Antibody mutations at the helical face of a DUF1330 protein

An exposed aspartate, able to accept hydrogen bonds through both side chain and backbone, sits amid a largely helical site on our target, a DUF1330 domain-containing protein from Nevskiaceae.

The target sequence is: MSGFVIAEILEVKDPAGMQQYAALARPTIEQYGGRYRTLRGKMEVMEGDWHPAPLVIIEFPSLERAHAWYDSPEYRPLIAQRQAVSRTNFIFIEGLG

The starting antibody Fv is: VH: QVQLVQSGAEVKKPGASVKVSCKASGYTFTFYNISWVRQAPGQGLEWMGVIYPDGDTEYAQKLQGRVTMTTDTSTSTAYMELRSLRSDDTAVYYCARMRGGNLGVWGQGTTVTVSS VL: DIQMTQSPSSLSASVGDRVTITCRASEDIIIAVSWYQQKPGKAPKLLIYAADRLQTGVPSRFSGSGSGTDFTLTISSLQPEDFATYYCQQYYTPVTFGQGTKLEIK

In silico complex, binder last:
């Protein structure tokens, strides 16, 4: 069963800092087997009233690997870095496999 | 209910070892780290280390070589063993669930008394 | 290790007072600071994380501020139940606590 991390980027307070964070975060994601499926990709609202902020979707081999990544010694210091430069919703979703 | 329940109080002599257990319930045990924190009487909080779900550990430098942290995922239980006990190891020992570096859920504490 | 120095070590205040407690990190930790309240005989309780984000269920009279090396916990209108010891914690790498601040209510 795969695991998905979905981040909704509500606000970018420091675009240069966000770019620096993204560069540092990518190798930690790859180390834990994560793969970007979308990274602030163009979005079209087809139905309904939900107009999401830009989304990042990362697929991990399992939900356990996604959790291990988030709380890892490699990624944990970057959480503060991300939070300082942006406001983001984060959810983890079990995939089908 | 997310809950961490620790084993009971212990009285030990210098040179002995102690092993404290921390039984987790109400959440998926393998999704979170467990930290251990101790507090000597009248003193502040001292971080001891963290165990990751894969069994990797990170210990406070002062305790390196004397502490071992383990888990049993089949029982959702974390363990902390402190060896070569000294009188200044007398403290309340807490386990805490760690997310993003924050300790949001704590066990009730286990009093360990080391006296000759 | 990153050292966290709290100030003051203790203070006395009256119900209704505005109280501030400070914490200084020995190196830049961005905003990787949490604050805990501990009452006698009880485990600590998380109040604030990421320097200024209020934990769910914590009264809004508690607030945090700061970035880099200097951080502050504020209680805007002290209540009788706020008698406790307060700890800051850095979680940038790996974890250290401040020595604590004992708040006594007159």
């Amino acid at each position: 069963m795969s695991g998905f991390v979905i981040a909704e980027i509500l606000e970018v307070k420091d675009p240069a800092g966000m770019q620096q964070y993204a560069a540092l975060a990518r190798p930690t994601i790859e180390q834990y087997g994560g793969r970007y499926r979308t990274l602030r990709g163009k979005m079209e609202v087809m139905e309904g009233d939900w107009h999401p902020a830009p989304l990042v979707i990362i697929e991990f081999p399992s939900l356990e690997r996604a959790h291990a990544w988030y709380d890892s010694p490699e990624y944990r210091p970057l959480i503060a870095q991300r939070q300082a430069v942006s406001r983001t919703n984060f959810i983890f979703i079990e995939g089908l496999g | 209910q997310v809950q961490l329940v620790q084993s009971g109080a212990e009285v030990k002599k210098p040179g002995a070892s102690v092993k404290v257990s921390c039984k987790a319930s109400g959440y998926t045990f393998t999704f979170y780290n467990i930290s251990w924190v101790r507090q000597a009487p009248g003193q502040g909080l001292e971080w001891m280390g963290v165990i990751y779900p894969d069994g990797d550990t990170e210990y406070a430098q002062k305790l390196q070589g004397r502490v071992t942290m383990t888990t049993d995922t089949s029982t959702s239980t974390a363990y902390m063993e402190l060896r070569s006990l000294r009188s200044d190891d007398t403290a309340v020992y807490y386990c805490a669930r760690m997310r993003g570096g924050n300790l949001g859920v704590w066990g009730q504490g286990t009093t360990v008394t080391v006296s000759s | 290790d990153i050292q966290m120095t709290q100030s003051p070590s203790s203070l006395s205040a009256s119900v209704g007072d505005r109280v501030t407690i400070t914490c200084r990190a020995s190196e830049d930790i961005i905003i990787a600071v949490s604050w805990y309240q501990q009452k006698p005989g009880k485990a600590p309780k998380l109040l604030i994380y990421a320097a200024d984000r209020l934990q769910t269920g914590v009264p809004s009279r508690f607030s945090g501020s700061g970035s880099g090396t200097d951080f502050t916990l504020t209680i805007s209108s002290l209540q009788p139940e706020d008698f406790a010891t307060y700890y800051c914690q850095q979680y940038y790498t790996p974890v250290t606590f401040g020595q604590g601040t004992k708040l006594e209510i007159k």

All structures and outcomes here are computed predictions rather than measurements, and real binding may differ. Numbering is sequential along each chain. Antibody residues are labelled heavy-chain or light-chain; unlabelled residues, like that aspartate, D71, belong to the target. Each step mutates the best design so far, the parent sequence.

Step 1 combines heavy-chain F31Y with light-chain I30M+I31T. The CDR-H1 phenylalanine lies against L63, E64 and H67. In CDR-L1, the first isoleucine meets Q81 and the second covers A80, Q83 and A84. Predicted binding moves downward, so the parent stays. The tyrosine keeps the same neighbours and methionine adds A84, but threonine retains only A84, suggesting a cost in nonpolar coverage.

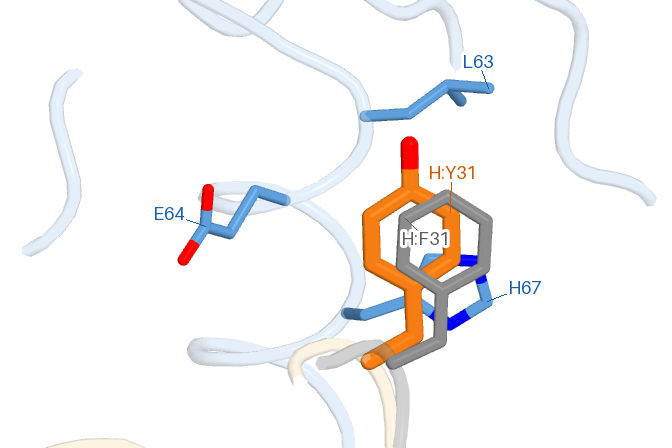
Heavy-chain F31Y, old side chain gray and new orange, with target L63, E64 and H67 in blue. Throughout, dashed lines are the polar contacts of just the one model drawn; the description keeps to bonds found in a majority of the models.

Step 2 combines heavy-chain P53A, at a CDR-H2 position without stable contact, with light-chain I30V+Y91S. The isoleucine meets Q81, and the CDR-L3 tyrosine grazes R76. Binding probably improves, and this becomes the parent sequence. Valine rests on A80, while the serine backbone and light-chain T93 hydrogen-bond to R76, which heavy-chain Y52 releases. Removing the ring may let CDR-L3 approach that arginine.

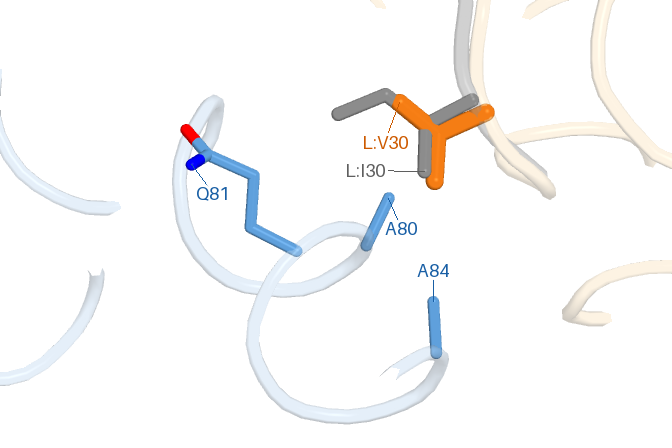
Light-chain I30V with target A80, Q81 and A84.

Step 3 pairs heavy-chain T30P, where threonine skims E64, with light-chain V30S, where valine rests on A80. Engagement will likely be greatly impaired, and both are discarded. Proline finds no lasting partner, serine only brushes A80 and A84, and hydrogen bonds to D71 and R76 disappear elsewhere. A stiffened CDR-H1 or lost hydrophobic contact could be responsible.

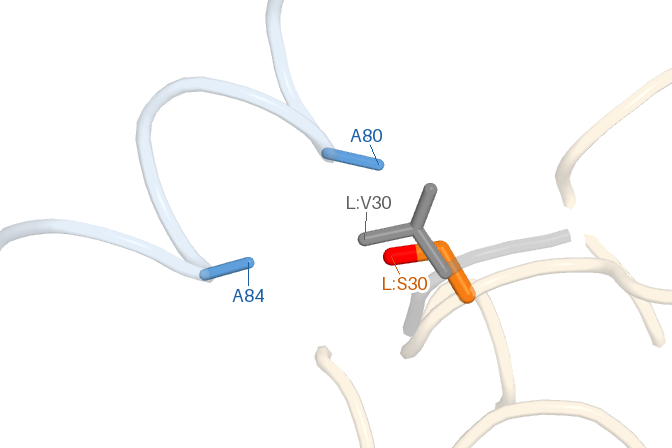
Light-chain V30S with target A80 and A84.

Step 4 is heavy-chain F31M+Y52L+G100N. The phenylalanine covers L63, E64 and H67, the CDR-H2 tyrosine touches P73, and the CDR-H3 glycine backbone bonds to D71. The change is predicted to hurt and is dropped. Leucine reaches A68, D71 and S72, and asparagine adds I79. Methionine gains a backbone bond to H67 but loses E64, perhaps fitting this patch less well than a flat ring.

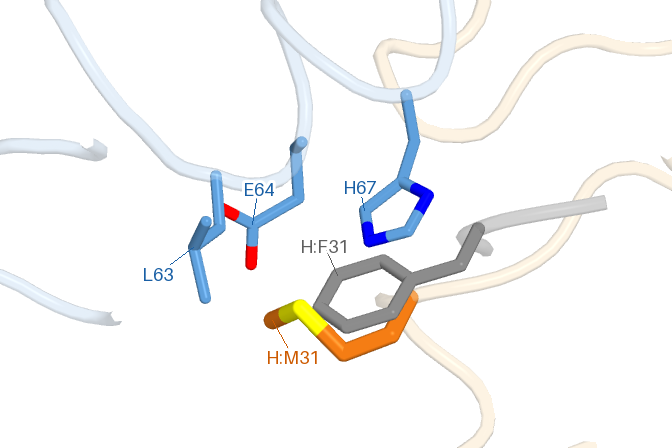
Heavy-chain F31M with target L63, E64 and H67.

Step 5 is heavy-chain F29S+Y52F. The CDR-H1 phenylalanine has no regular target partner, and the tyrosine touches P73. The computed result is a gain in binding, and both mutations carry forward. The new ring settles on A68, D71 and S72, heavy-chain A53 meets E64, and heavy-chain N33 bonds to the H67 backbone and D71 side chain. Without a hydroxyl to accommodate, the ring may sit closer to the helix.

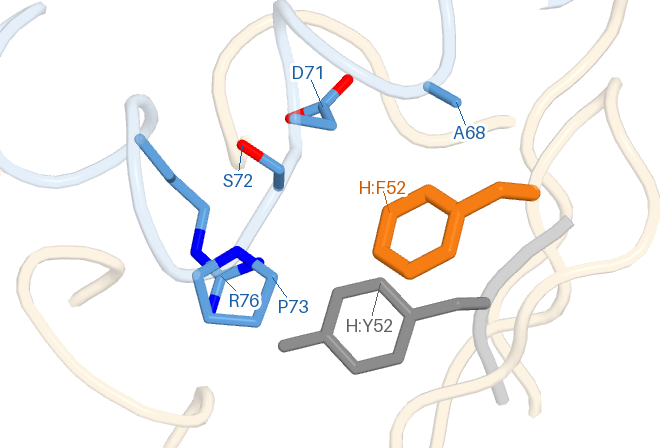
Heavy-chain Y52F with target A68, D71, S72 and P73.

Step 6 pairs heavy-chain L103F, at a CDR-H3 position lacking stable contact, with light-chain R53N, where the CDR-L2 arginine leans on Q83. Modelled binding moves neither up nor down, so the parent stays. Neither new residue holds the target, suggesting that the arginine's contact contributes little.

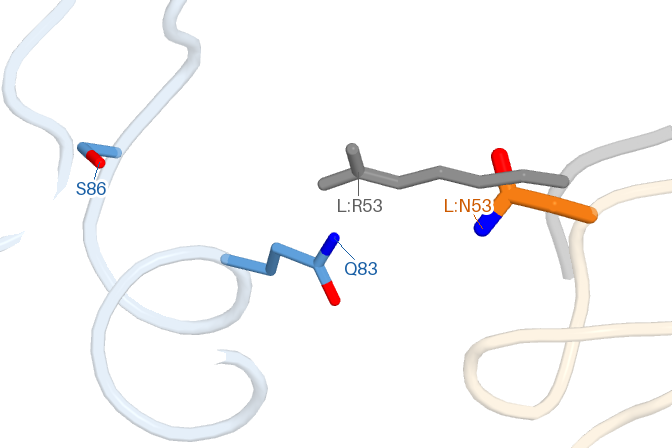
Light-chain R53N with target Q83 and S86.

Step 7 combines heavy-chain F31Y with light-chain T93S+V95I. The phenylalanine covers L63, E64 and H67; in CDR-L3, threonine grazes R76 and valine has no consistent contact. Binding is expected to improve, and all three join the parent sequence. Tyrosine preserves the ring contacts and hydrogen-bonds to E94, while the serine backbone bonds to R76. These bonds plausibly help, but the same tyrosine accompanied a loss in step 1, so it cannot take sole credit.

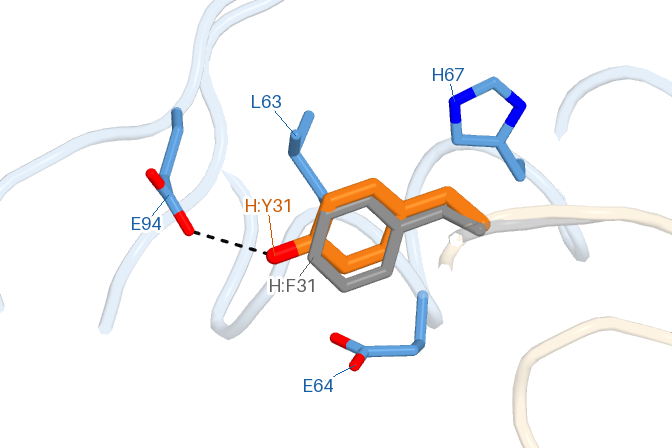
Heavy-chain F31Y with target L63, E64, H67 and E94.

Step 8 is heavy-chain F52Y+A53H+G100Y. Phenylalanine covers A68, D71 and S72, alanine meets E64, and the glycine backbone bonds to D71. Engagement will likely be severely impaired, so the parent stays. The CDR-H2 tyrosine leaves A68 and S72 and bonds to R76, while histidine meets H67. The CDR-H3 tyrosine touches Y70 and I79 but lacks the D71 bond. Added bulk probably displaces the loops.

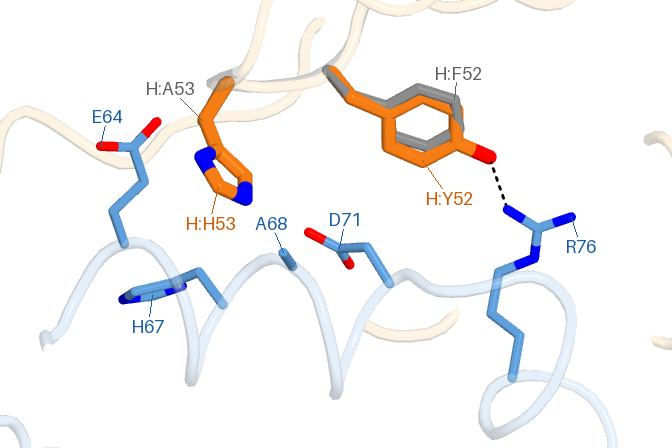
Heavy-chain F52Y+A53H, with the old binder overlaid on the new pose, beside target E64, H67, A68, D71 and R76.

Step 9 combines heavy-chain F52I+R97N with light-chain Y92W. Phenylalanine covers A68, D71 and S72, the CDR-H3 arginine skims H67, and the CDR-L3 tyrosine lies on P77 and bonds to Q81. The change seems to hurt in the model and is dropped. Isoleucine loses S72, asparagine has no stable partner, and tryptophan touches P77 and Q81 without the bond. Either the reduced coverage or the missing bond could matter.

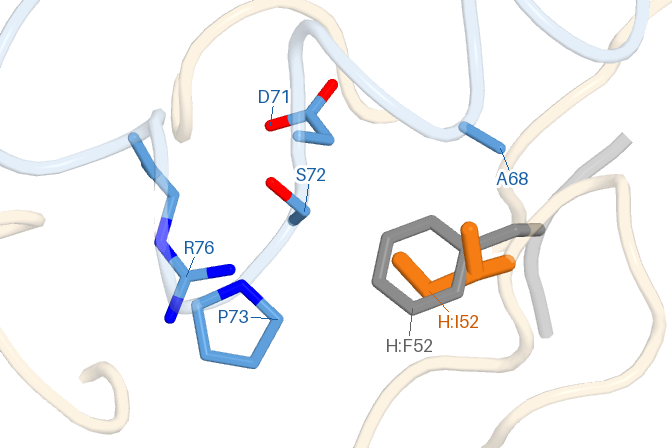
Heavy-chain F52I with target A68, D71 and S72.

Step 10 pairs heavy-chain Y31L with light-chain V30D. Tyrosine spans L63, E64, H67 and E94, and valine touches A80 and Q81. The predicted result is a loss in binding, and neither is kept. Leucine disengages, aspartate only brushes the valine's partners, and light-chain Y92 loses its Q81 bond. Leucine may lack reach, and a charge probably suits the A80 methyl group poorly.

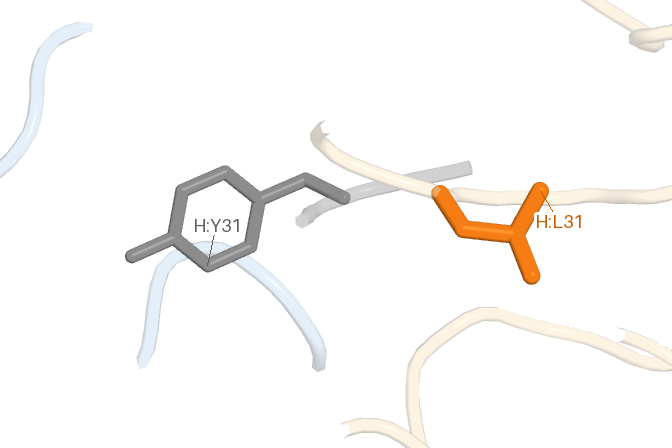
Heavy-chain Y31L, with the old binder overlaid on the new pose and no target residue near enough to draw.

Step 11 is light-chain A50V+Y92E. The CDR-L2 alanine grazes Q83, while tyrosine engages P77 and Q81. Per the model, binding moves downward, so the parent stays. Valine rests against Q83, but glutamate keeps only P77. As in step 9, losing the tyrosine's bond to Q81 is a plausible cost.

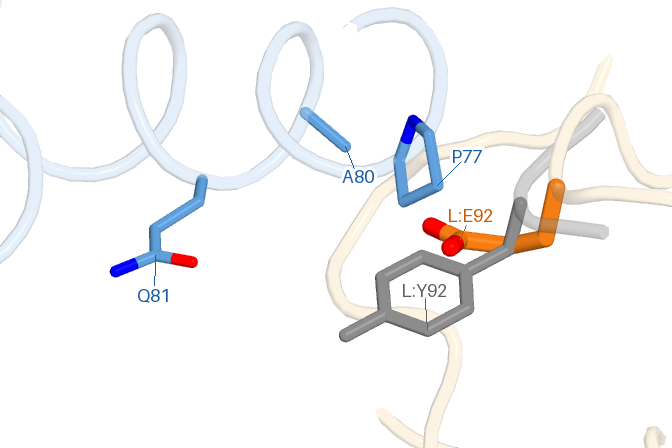
Light-chain Y92E with target P77, A80 and Q81.

Step 12 combines heavy-chain Y31D+F52I with light-chain Y92V, replacing the rings over the H67, A68 and P77 patches respectively. Binding probably deteriorates sharply, and the variant is dropped. Aspartate holds nothing, isoleucine keeps only A68, and valine just skims R76 and P77. The shorter side chains apparently cannot cover the same surface.

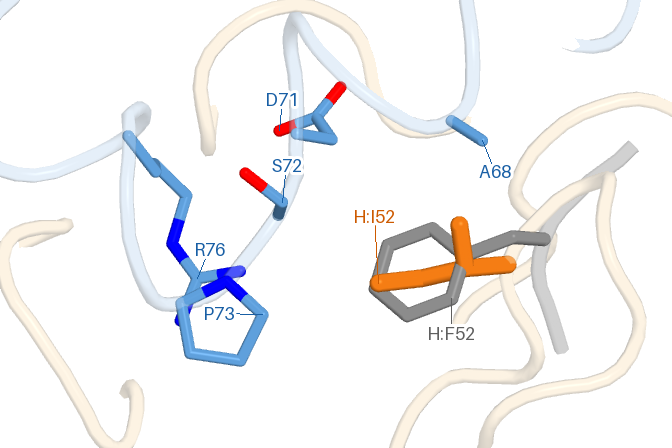
Heavy-chain F52I with target A68, D71, S72, P73 and R76.

Step 13 is heavy-chain N33F+F52Q+R99S. The CDR-H1 asparagine bonds to H67 and D71, phenylalanine covers A68, D71 and S72, and the CDR-H3 arginine grazes Y70 and D71. Engagement will likely be much impaired, so the parent stays. The incoming phenylalanine touches A68 and D71, glutamine scarcely reaches A68, and serine remains marginal. Lost hydrogen bonds may contribute, as may heavy-chain D54 no longer nestling against E64, R65 and A68.

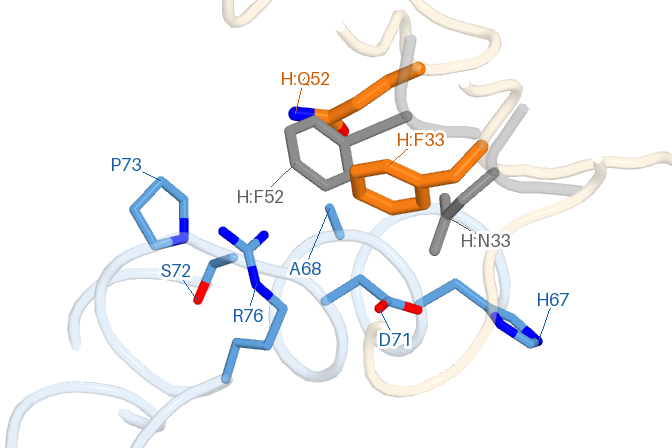
Heavy-chain N33F+F52Q with target H67, A68, D71 and S72.

Step 14 combines heavy-chain N33R+F52I with light-chain R53Y. Asparagine bonds to H67 and D71, phenylalanine covers the A68 patch, and arginine leans on Q83. The change is predicted to hurt badly and is discarded. The new arginine touches H67 and D71 without bonding, isoleucine loses S72, and tyrosine finds no partner. Near D71, hydrogen-bond geometry seems to matter more than opposite charge.

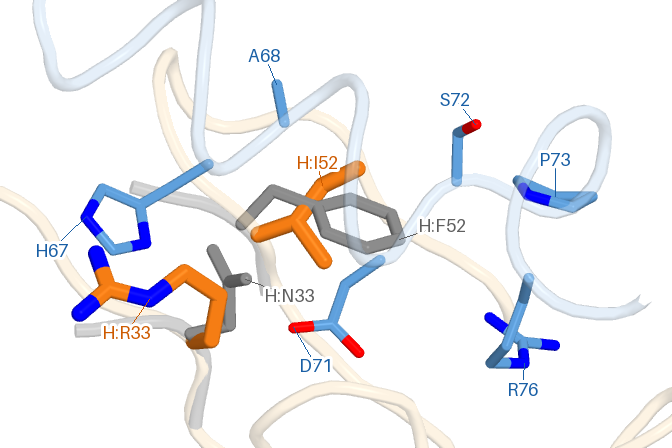
Heavy-chain N33R+F52I with target H67, A68, D71 and S72.

Step 15 pairs heavy-chain F52I with light-chain S91G. Phenylalanine covers A68, D71 and S72, and the serine backbone bonds to R76. The computed result is a large loss in binding, so the parent stays. Glycine preserves the bond, but isoleucine loses S72, and nearby CDR-H2 contacts with R65 and P73 loosen. The missing ring may contribute, though the contacts do not fully explain the size of the drop.

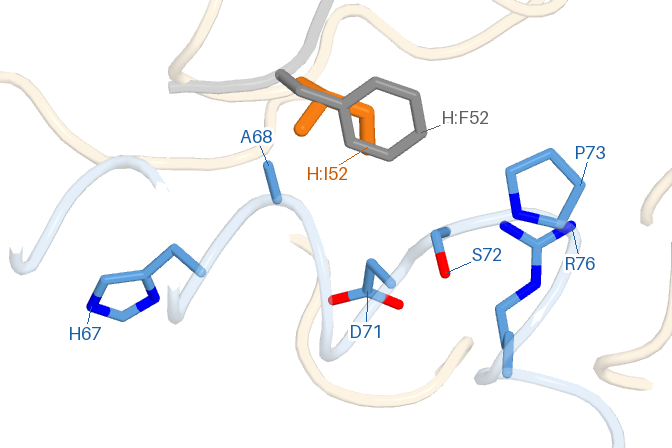
Heavy-chain F52I with target H67, A68, D71, S72, P73 and R76.

The best design comes from step 7 and is predicted to bind far better than the start, with a confidently modelled interface. It carries heavy-chain F29S+F31Y+Y52F+P53A and light-chain I30V+Y91S+T93S+V95I.

Its sequence is: VH: QVQLVQSGAEVKKPGASVKVSCKASGYTSTYYNISWVRQAPGQGLEWMGVIFADGDTEYAQKLQGRVTMTTDTSTSTAYMELRSLRSDDTAVYYCARMRGGNLGVWGQGTTVTVSS VL: DIQMTQSPSSLSASVGDRVTITCRASEDIVIAVSWYQQKPGKAPKLLIYAADRLQTGVPSRFSGSGSGTDFTLTISSLQPEDFATYYCQQSYSPITFGQGTKLEIK

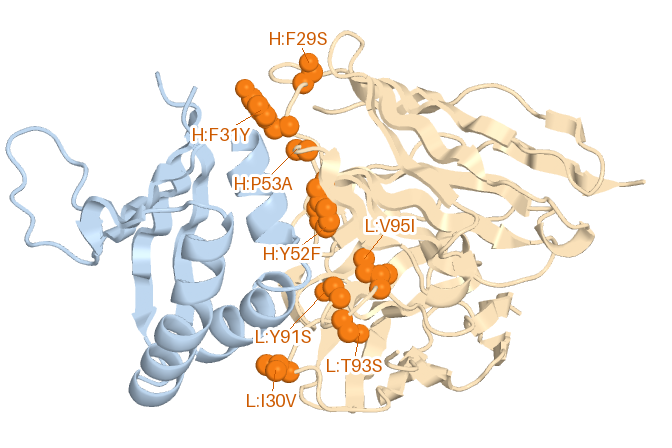
The final complex, target pale blue and binder pale orange, with side chains that differ from the start as orange spheres.

Because the mutations come in groups, individual preferences remain inferences. In the heavy chain, the predictions favor an aromatic residue at 31 over L63, E64 and H67, with tyrosine also reaching E94, and phenylalanine at 52 over A68, D71 and S72. Heavy-chain N33 and the backbones of heavy-chain G100 and G101 supply hydrogen bonds to D71. Heavy-chain D54 and D56 form salt bridges with target R65, as does heavy-chain E58 with target R76, although no step tests these acids.

In the light chain, the predictions favor branched hydrophobic residues at 30 and 31 along the helix from A80 to A84, serines at 91 and 93 whose backbones meet R76, and tyrosine at 92 for P77 and Q81. They disfavor replacing the three interface rings with nonaromatic side chains, making light-chain 30 or 31 polar, and crowding D71 with bulky residues at heavy-chain 33 or 100.